How does a small protein grip a largely helical surface where nonpolar side chains sit among charged and polar ones? That is the problem posed by this site on a YCII-related domain-containing protein from Gammaproteobacteria, since burying a polar group costs energy unless a partner replaces the water it loses.

Target sequence: MFLINMTFVKELSEVDLFTIEHREYMAKQYEKGNMLFGGRKVPREGGIIVSKHDTLDDLMQVLENDPFIINKVATFDVVEFEPIMRAEQLQGLI

Starting minibinder, 85 residues: MTKKEIKKEFKELKKEVLKGEMPEIDREELLEVLSSILEKISNNPELAEEQLEKQLKLLKISAKRSKKRMKKKRKEKEKEKENNQ

Structure prediction before any mutation:
Amino acid sequence: MFLINMTFVKELSEVDLFTIEHREYMAKQYEKGNMLFGGRKVPREGGIIVSKHDTLDDLMQVLENDPFIINKVATFDVVEFEPIMRAEQLQGLI
Amino acid sequence: MTKKEIKKEFKELKKEVLKGEMPEIDREELLEVLSSILEKISNNPELAEEQLEKQLKLLKISAKRSKKRMKKKRKEKEKEKENNQ
């Protein structure tokens, strides 16, 4: 699994020129089932996404085509991890 | 479109989102983005109309899809009530 830490590098008024495009792009990734869940940081400085893409290279290709990344309003860091522990409601899902 | 006309279109879309039947999560996001763009237009007169027109189009599509999702949910609830009679 991958933890994606996306960080805004522009003001929100500039980021929000691309927010709907980003949401439409990411909705396709969630629909494919490779993005599992995600949300906005609190405060709104970026986003966190958990994915189960097969390889880092597959994930990197997806992230490099994100409207936020293409338009240079965000950067990202990726950490691969193995899920070991989970709450009962997530048993069999992750 | 001129920047004045574009700004007017964003304001009209914001009014539509405030009144529209859509999931509250979708409304909150659309209003947040619309407010950010309206602030950017007011503070940055050098913004390209082409980029603003693109965002206006995408926001209109997003609002329309959100209203369709709400309409679909109502129809599904009505079918469930009919099938349970």

All structures here are computed, and every statement about binding is a prediction from the modelled interface, with nothing measured. Each variant introduces substitutions into the parent, the best binder so far.

The first variant, Lys40Tyr in the binder's second helix, is predicted to bind better. The starting design has no reliable placement on the target, whereas Tyr40 now rests against target Ser13 and Leu17. An aromatic ring plausibly covers that leucine better than a flexible, charged lysine can. This variant becomes the parent.

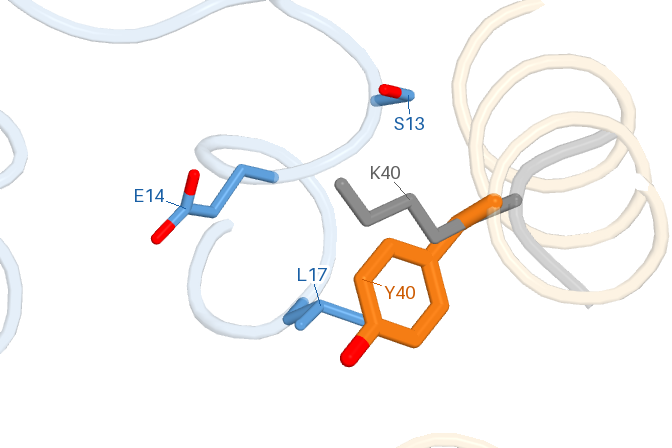
Lys40Tyr, with the old side chain in gray, the new one in orange, and target Ser13, Glu14 and Leu17 in blue. These views use one predicted model apiece and draw its polar contacts as dashes; a bond that most other predictions lack is treated as absent in the text.

With Glu32Asp in helix 2 and Leu59Val in helix 3, the modelled interaction gets stronger. The shorter acid keeps a salt bridge to target Arg40 but lets go of Arg44, and the valine only grazes target Ile20, where leucine made fuller contact. Meanwhile binder Ser36 and Ser62 meet target Ser13 and Ile20, respectively, and binder Gln55 hydrogen-bonds to target Glu21, although binder Gln51 loses a hydrogen bond. The gain may reflect this resettling, and both substitutions are kept.

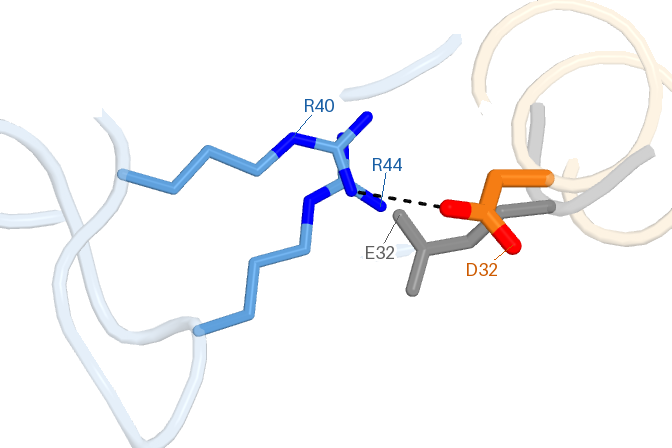
Glu32Asp beside target Arg40 and Arg44.

Leu30Ile with Ile37Arg, both in helix 2, is predicted to be severely damaging. In the parent, Leu30 lightly touches target Ile20, and Ile37 brushes target Asp16 and Leu17; the variant no longer docks convincingly. A bulky charge beside the target's leucine is a plausible cause, but the two changes are not separated.

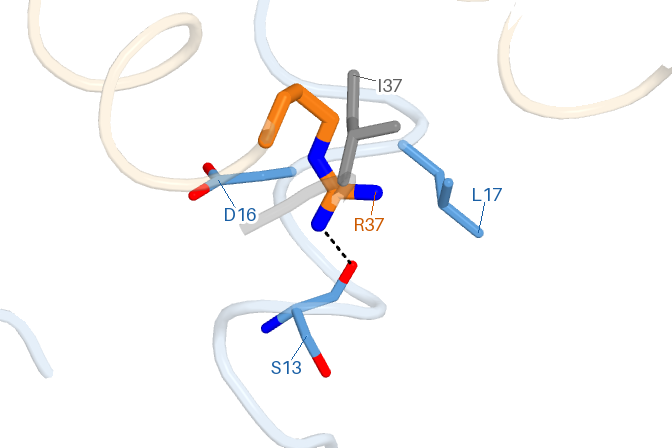
Ile37Arg near target Ser13, Asp16 and Leu17.

Combining Glu29Gln and Ser36Val in helix 2 makes the modelled interaction much weaker, leaving no dependable binding geometry. Glutamine lacks the charge with which Glu29 pairs with target Arg23, and valine lacks the hydroxyl through which Ser36 hydrogen-bonds to target Asp16. Either loss could matter.

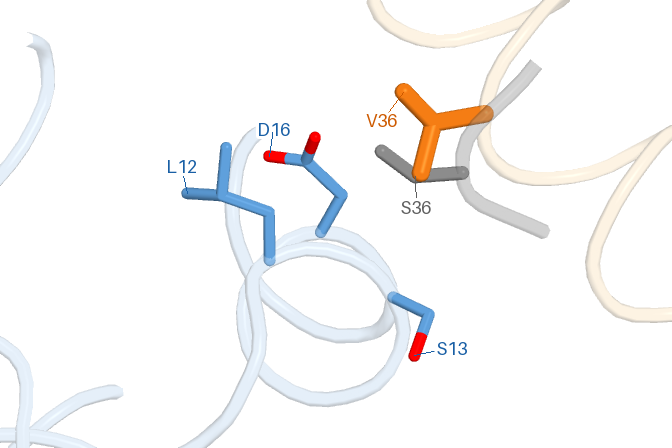
Ser36Val with target Leu12, Ser13 and Asp16.

The variant carrying Asp32Val and Leu58Gly is predicted to bind far worse. Asp32 in the parent forms a salt bridge with target Arg40, and Leu58 lies against target Ile20 and Glu21. With both replaced, the model cannot place the binder with any certainty. Glycine removes nonpolar surface and may also loosen helix 3, though its share of the damage is unknown.

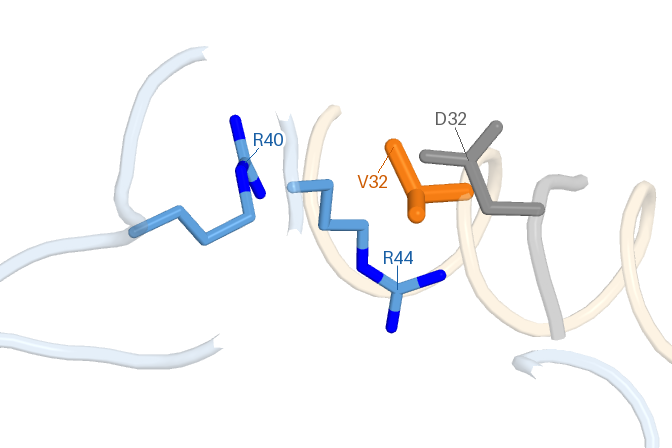
Asp32Val beside target Arg40 and Arg44.

Gly20Ala, in a binder loop, is predicted to be beneficial. Neither residue makes lasting contact with the target, so contacts do not explain the gain. Alanine might restrict the loop's flexibility. The substitution joins the parent.

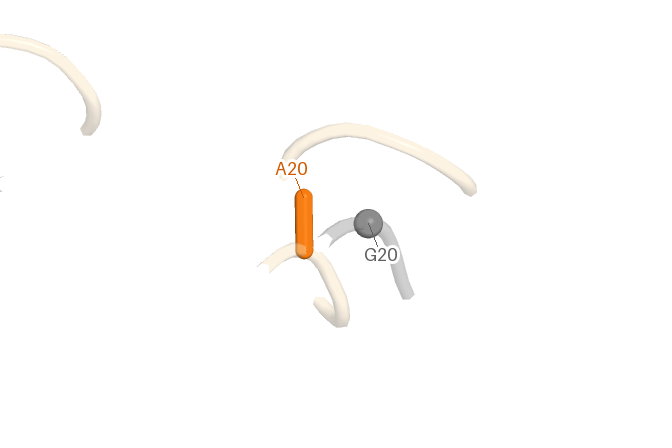
Gly20Ala, with no target residue close enough to be drawn.

Glu29Ser is predicted to be strongly deleterious. The parent's glutamate lies along target Thr19 and Arg23 and forms a salt bridge with the arginine. Serine offers only a hydrogen bond to that arginine, suggesting that charge, reach or both matter here in this parent.

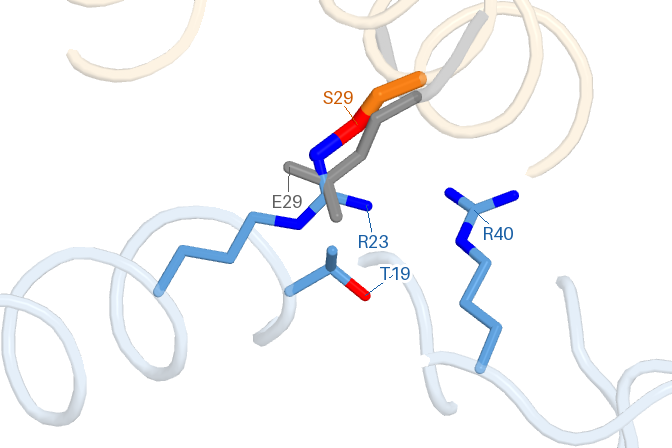
Glu29Ser among target Thr19, Arg23 and Arg40.

When Glu9Gly in helix 1 accompanies Asp26Glu in helix 2, the modelled interaction gets much stronger. Binder position 9 has no persistent target contact before or after. Asp26 has none either, but glutamate, longer by a methylene, reaches target Arg23 to form a salt bridge. Binder Leu30 also settles onto target Ile20, and binder Ile37 onto target Asp16 and Leu17. In exchange, binder Glu29 stops leaning on target Arg23, and binder Asp32 gives up its bridge to target Arg40. The new ion pair is the likelier explanation, although it is not tested alone. Both substitutions are carried forward.

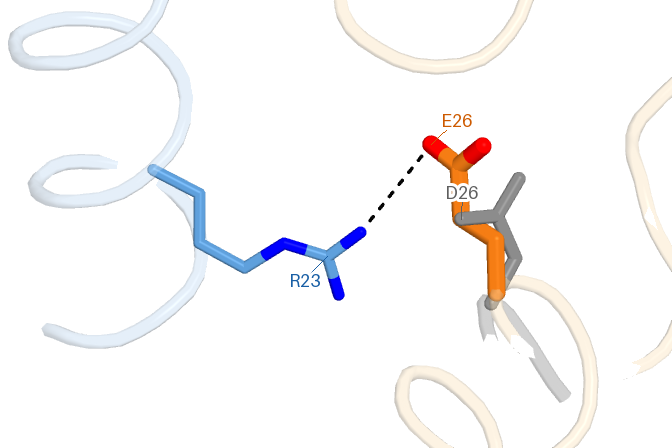
Asp26Glu beside target Arg23.

Glu26Gln together with Tyr40Ile is predicted to bind far worse. The neutral amide loses the salt bridge to target Arg23, while isoleucine still meets target Ser13 and Leu17 but misses Glu14. Binder Ile37 also loses its packing. Both the missing charge and the missing ring may contribute.

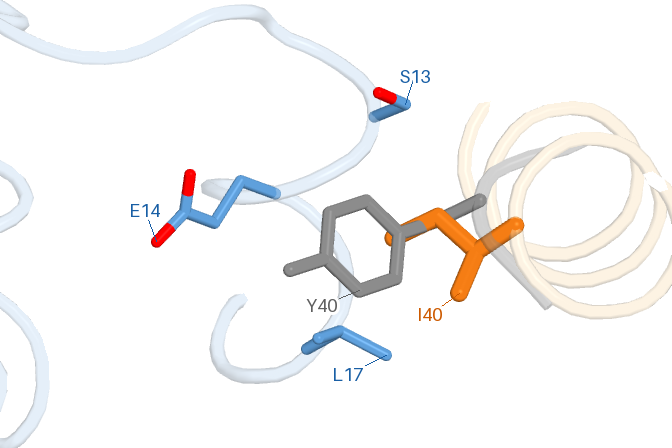
Tyr40Ile with target Ser13, Glu14 and Leu17.

The pair Leu30Phe and Val33Ser is predicted to be highly damaging. Phenylalanine retains the contact with target Ile20 and adds Arg23. Val33 in the parent spans target Asp16, Thr19 and Ile20, whereas serine misses the isoleucine, and binder Ile37 comes away from the target too. Poorer nonpolar packing along helix 2 is a reasonable inference.

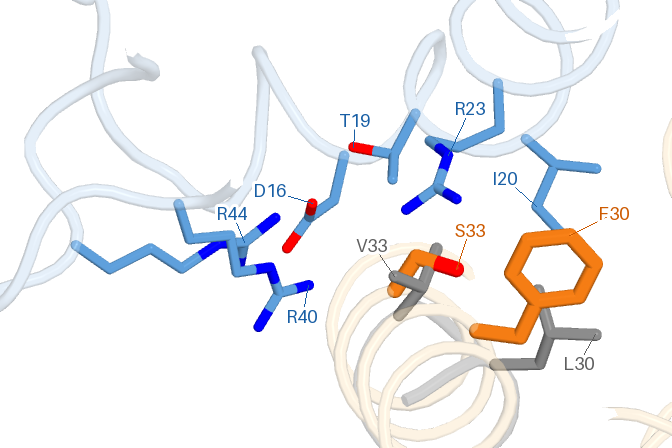
Val33Ser and Leu30Phe near target Asp16, Thr19, Ile20 and Arg23.

With Val33Ser and Tyr40Ile, the modelled interaction gets far weaker. Binder position 33 again loses target Ile20, and position 40 loses target Glu14. The hydrogen bond from binder Lys54 to the backbone of target Leu17 also disappears. New contacts from binder Ser62 to target Arg23 and Glu24 apparently cannot compensate.

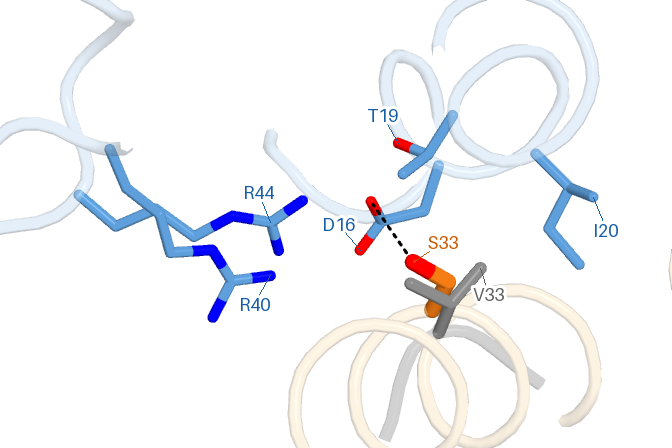
Val33Ser facing target Asp16, Thr19 and Ile20.

Val33Ser combined with Ser62Asn in helix 3 is predicted to be strongly deleterious. Asparagine preserves the hydrogen bond to target Glu24, while Ser33 lacks valine's contact with target Ile20, and binder Arg65 leaves target Ala27. Val33Ser is common to three large setbacks, which casts suspicion on it without isolating it.

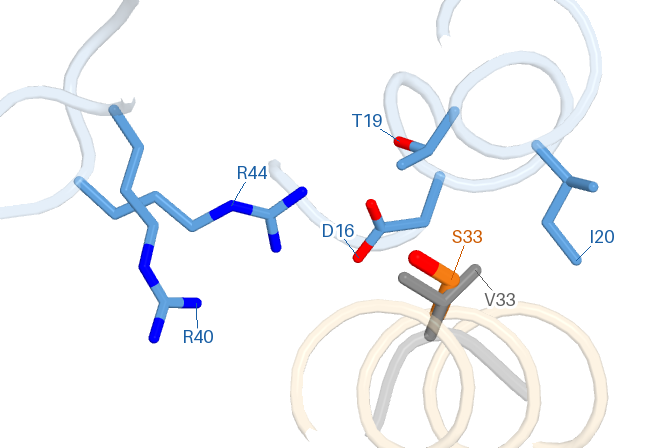
Val33Ser with target Asp16, Thr19, Ile20, Arg40 and Arg44.

A variant with Gln51Ala and Gln55Ser, both in helix 3, is predicted to bind much worse. In the parent, Gln51 rests on target Leu17 and Gln55 hydrogen-bonds to that residue's backbone. The variant has no trustworthy docked arrangement, perhaps because the shorter side chains cannot span the gap.

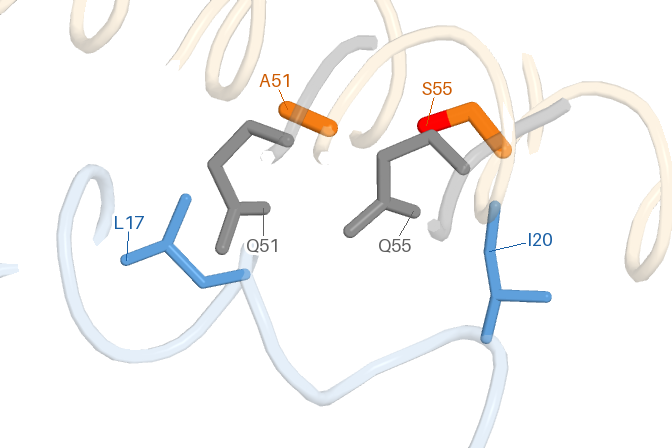
Gln51Ala and Gln55Ser near target Leu17 and Ile20.

Leu38Ala in helix 2 is predicted to be neutral. Neither side chain consistently touches the target, which fits the lack of effect, although binder Glu29 gains contact with target Arg40. The parent keeps its leucine.

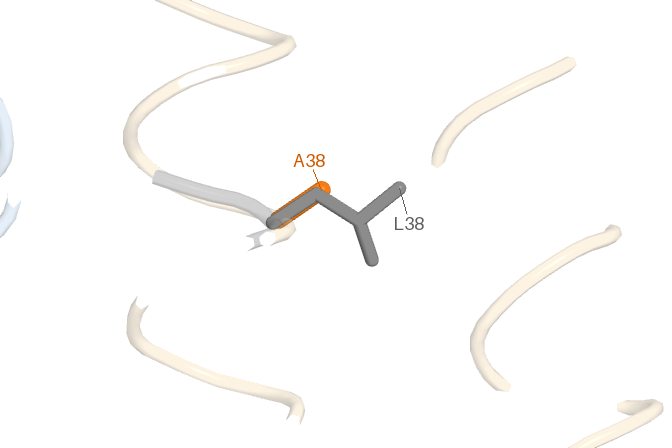
Leu38Ala, with no target residue near enough to show.

Val33Asn makes the modelled interaction weaker. Asparagine stays against target Asp16 and Thr19, even adding hydrogen bonds to Thr19 and the Asp16 backbone, but loses target Ile20. Binder Lys54 also loses its hydrogen bond to the backbone of target Leu17. This single substitution suggests that nonpolar contact is worth more here than extra hydrogen bonds, which must repay the cost of stripping water from the amide.

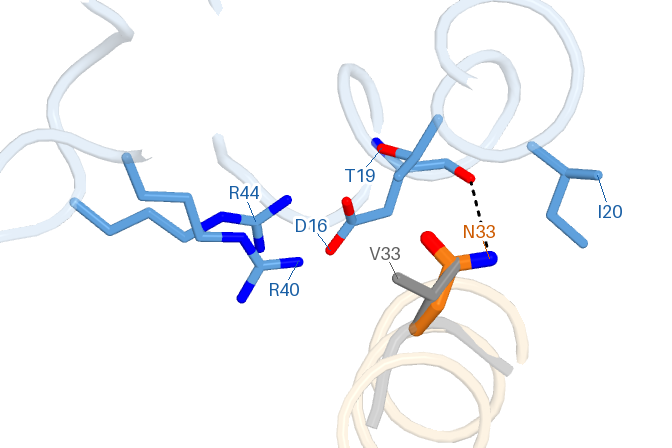
Val33Asn facing target Asp16, Thr19 and Ile20.

Ile37Asn plus Gln55Ser is predicted to be very damaging. Asparagine only skims target Asp16 and Leu17, which isoleucine covers in the parent. Serine loses the hydrogen bond to the backbone of target Leu17 and scarcely reaches target Ile20. Binder Gln51 picks up a bond to that backbone, apparently too little to offset the combined losses.

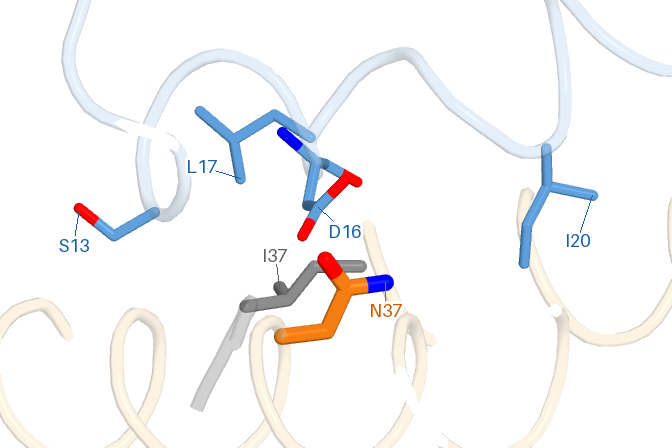
Ile37Asn among target Ser13, Asp16, Leu17 and Ile20.

The Tyr40Glu variant is predicted to bind far worse. Glutamate still touches target Ser13 and Leu17 and hydrogen-bonds to the serine, but loses target Glu14. Binder Leu30, Ile37 and Gln51 also lose packing contacts. The likely costs are the missing ring and a negative charge near the target's Glu14 and Asp16.

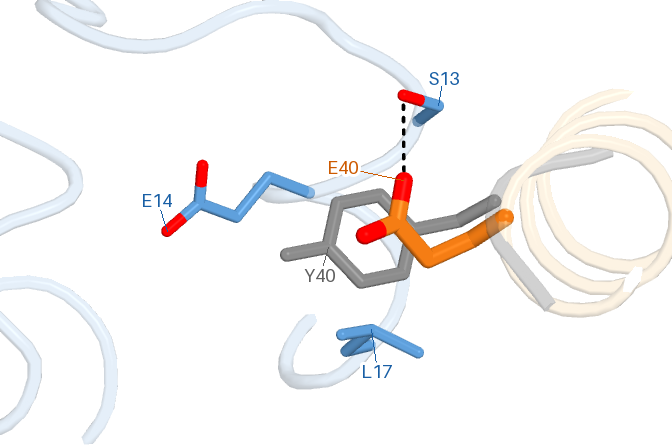
Tyr40Glu with target Ser13, Glu14 and Leu17.

The best design overall therefore carries Glu9Gly, Gly20Ala, Asp26Glu, Glu32Asp, Lys40Tyr and Leu59Val. It is predicted to bind far better than the start, through a confidently modelled interface on helices 2 and 3.

Final sequence: MTKKEIKKGFKELKKEVLKAEMPEIEREELLDVLSSILEYISNNPELAEEQLEKQLKLVKISAKRSKKRMKKKRKEKEKEKENNQ

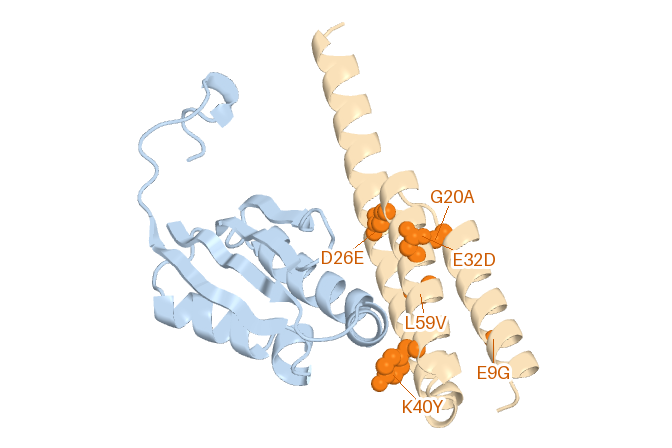
The final complex, with the target in pale blue, the binder in pale orange and the side chains that differ from the start as orange spheres.

The predictions favor a binder that covers target Leu17 and Ile20 with nonpolar side chains. Single substitutions give the clearest support to an aromatic tyrosine at binder position 40 and a compact, hydrophobic valine at 33. Binder Leu30, Ile37 and Leu58 extend that surface, although they are tested only in paired changes.

Around this core, the models favor polar side chains long enough to reach their partners. These include glutamate at binder position 26 for target Arg23, and glutamines at binder positions 51 and 55 for target Leu17 and its backbone. In the final model, binder Lys54 and Arg65 pair with target Glu21 and Glu24, while binder Ser36 and Ser62 hydrogen-bond to target Asp16 and Glu24. Binder Glu29 also looks worth keeping, on the evidence of an earlier parent.

The predictions disfavor polar or charged replacements at binder positions 33 and 37, loss of the ring at 40, and trimming the helix 3 side chains at 51, 55 and 58. They also argue against trading core packing for extra polar contacts: the salt bridge from binder Asp32 to target Arg40 returns in several variants predicted to bind far worse, and the best design does without it.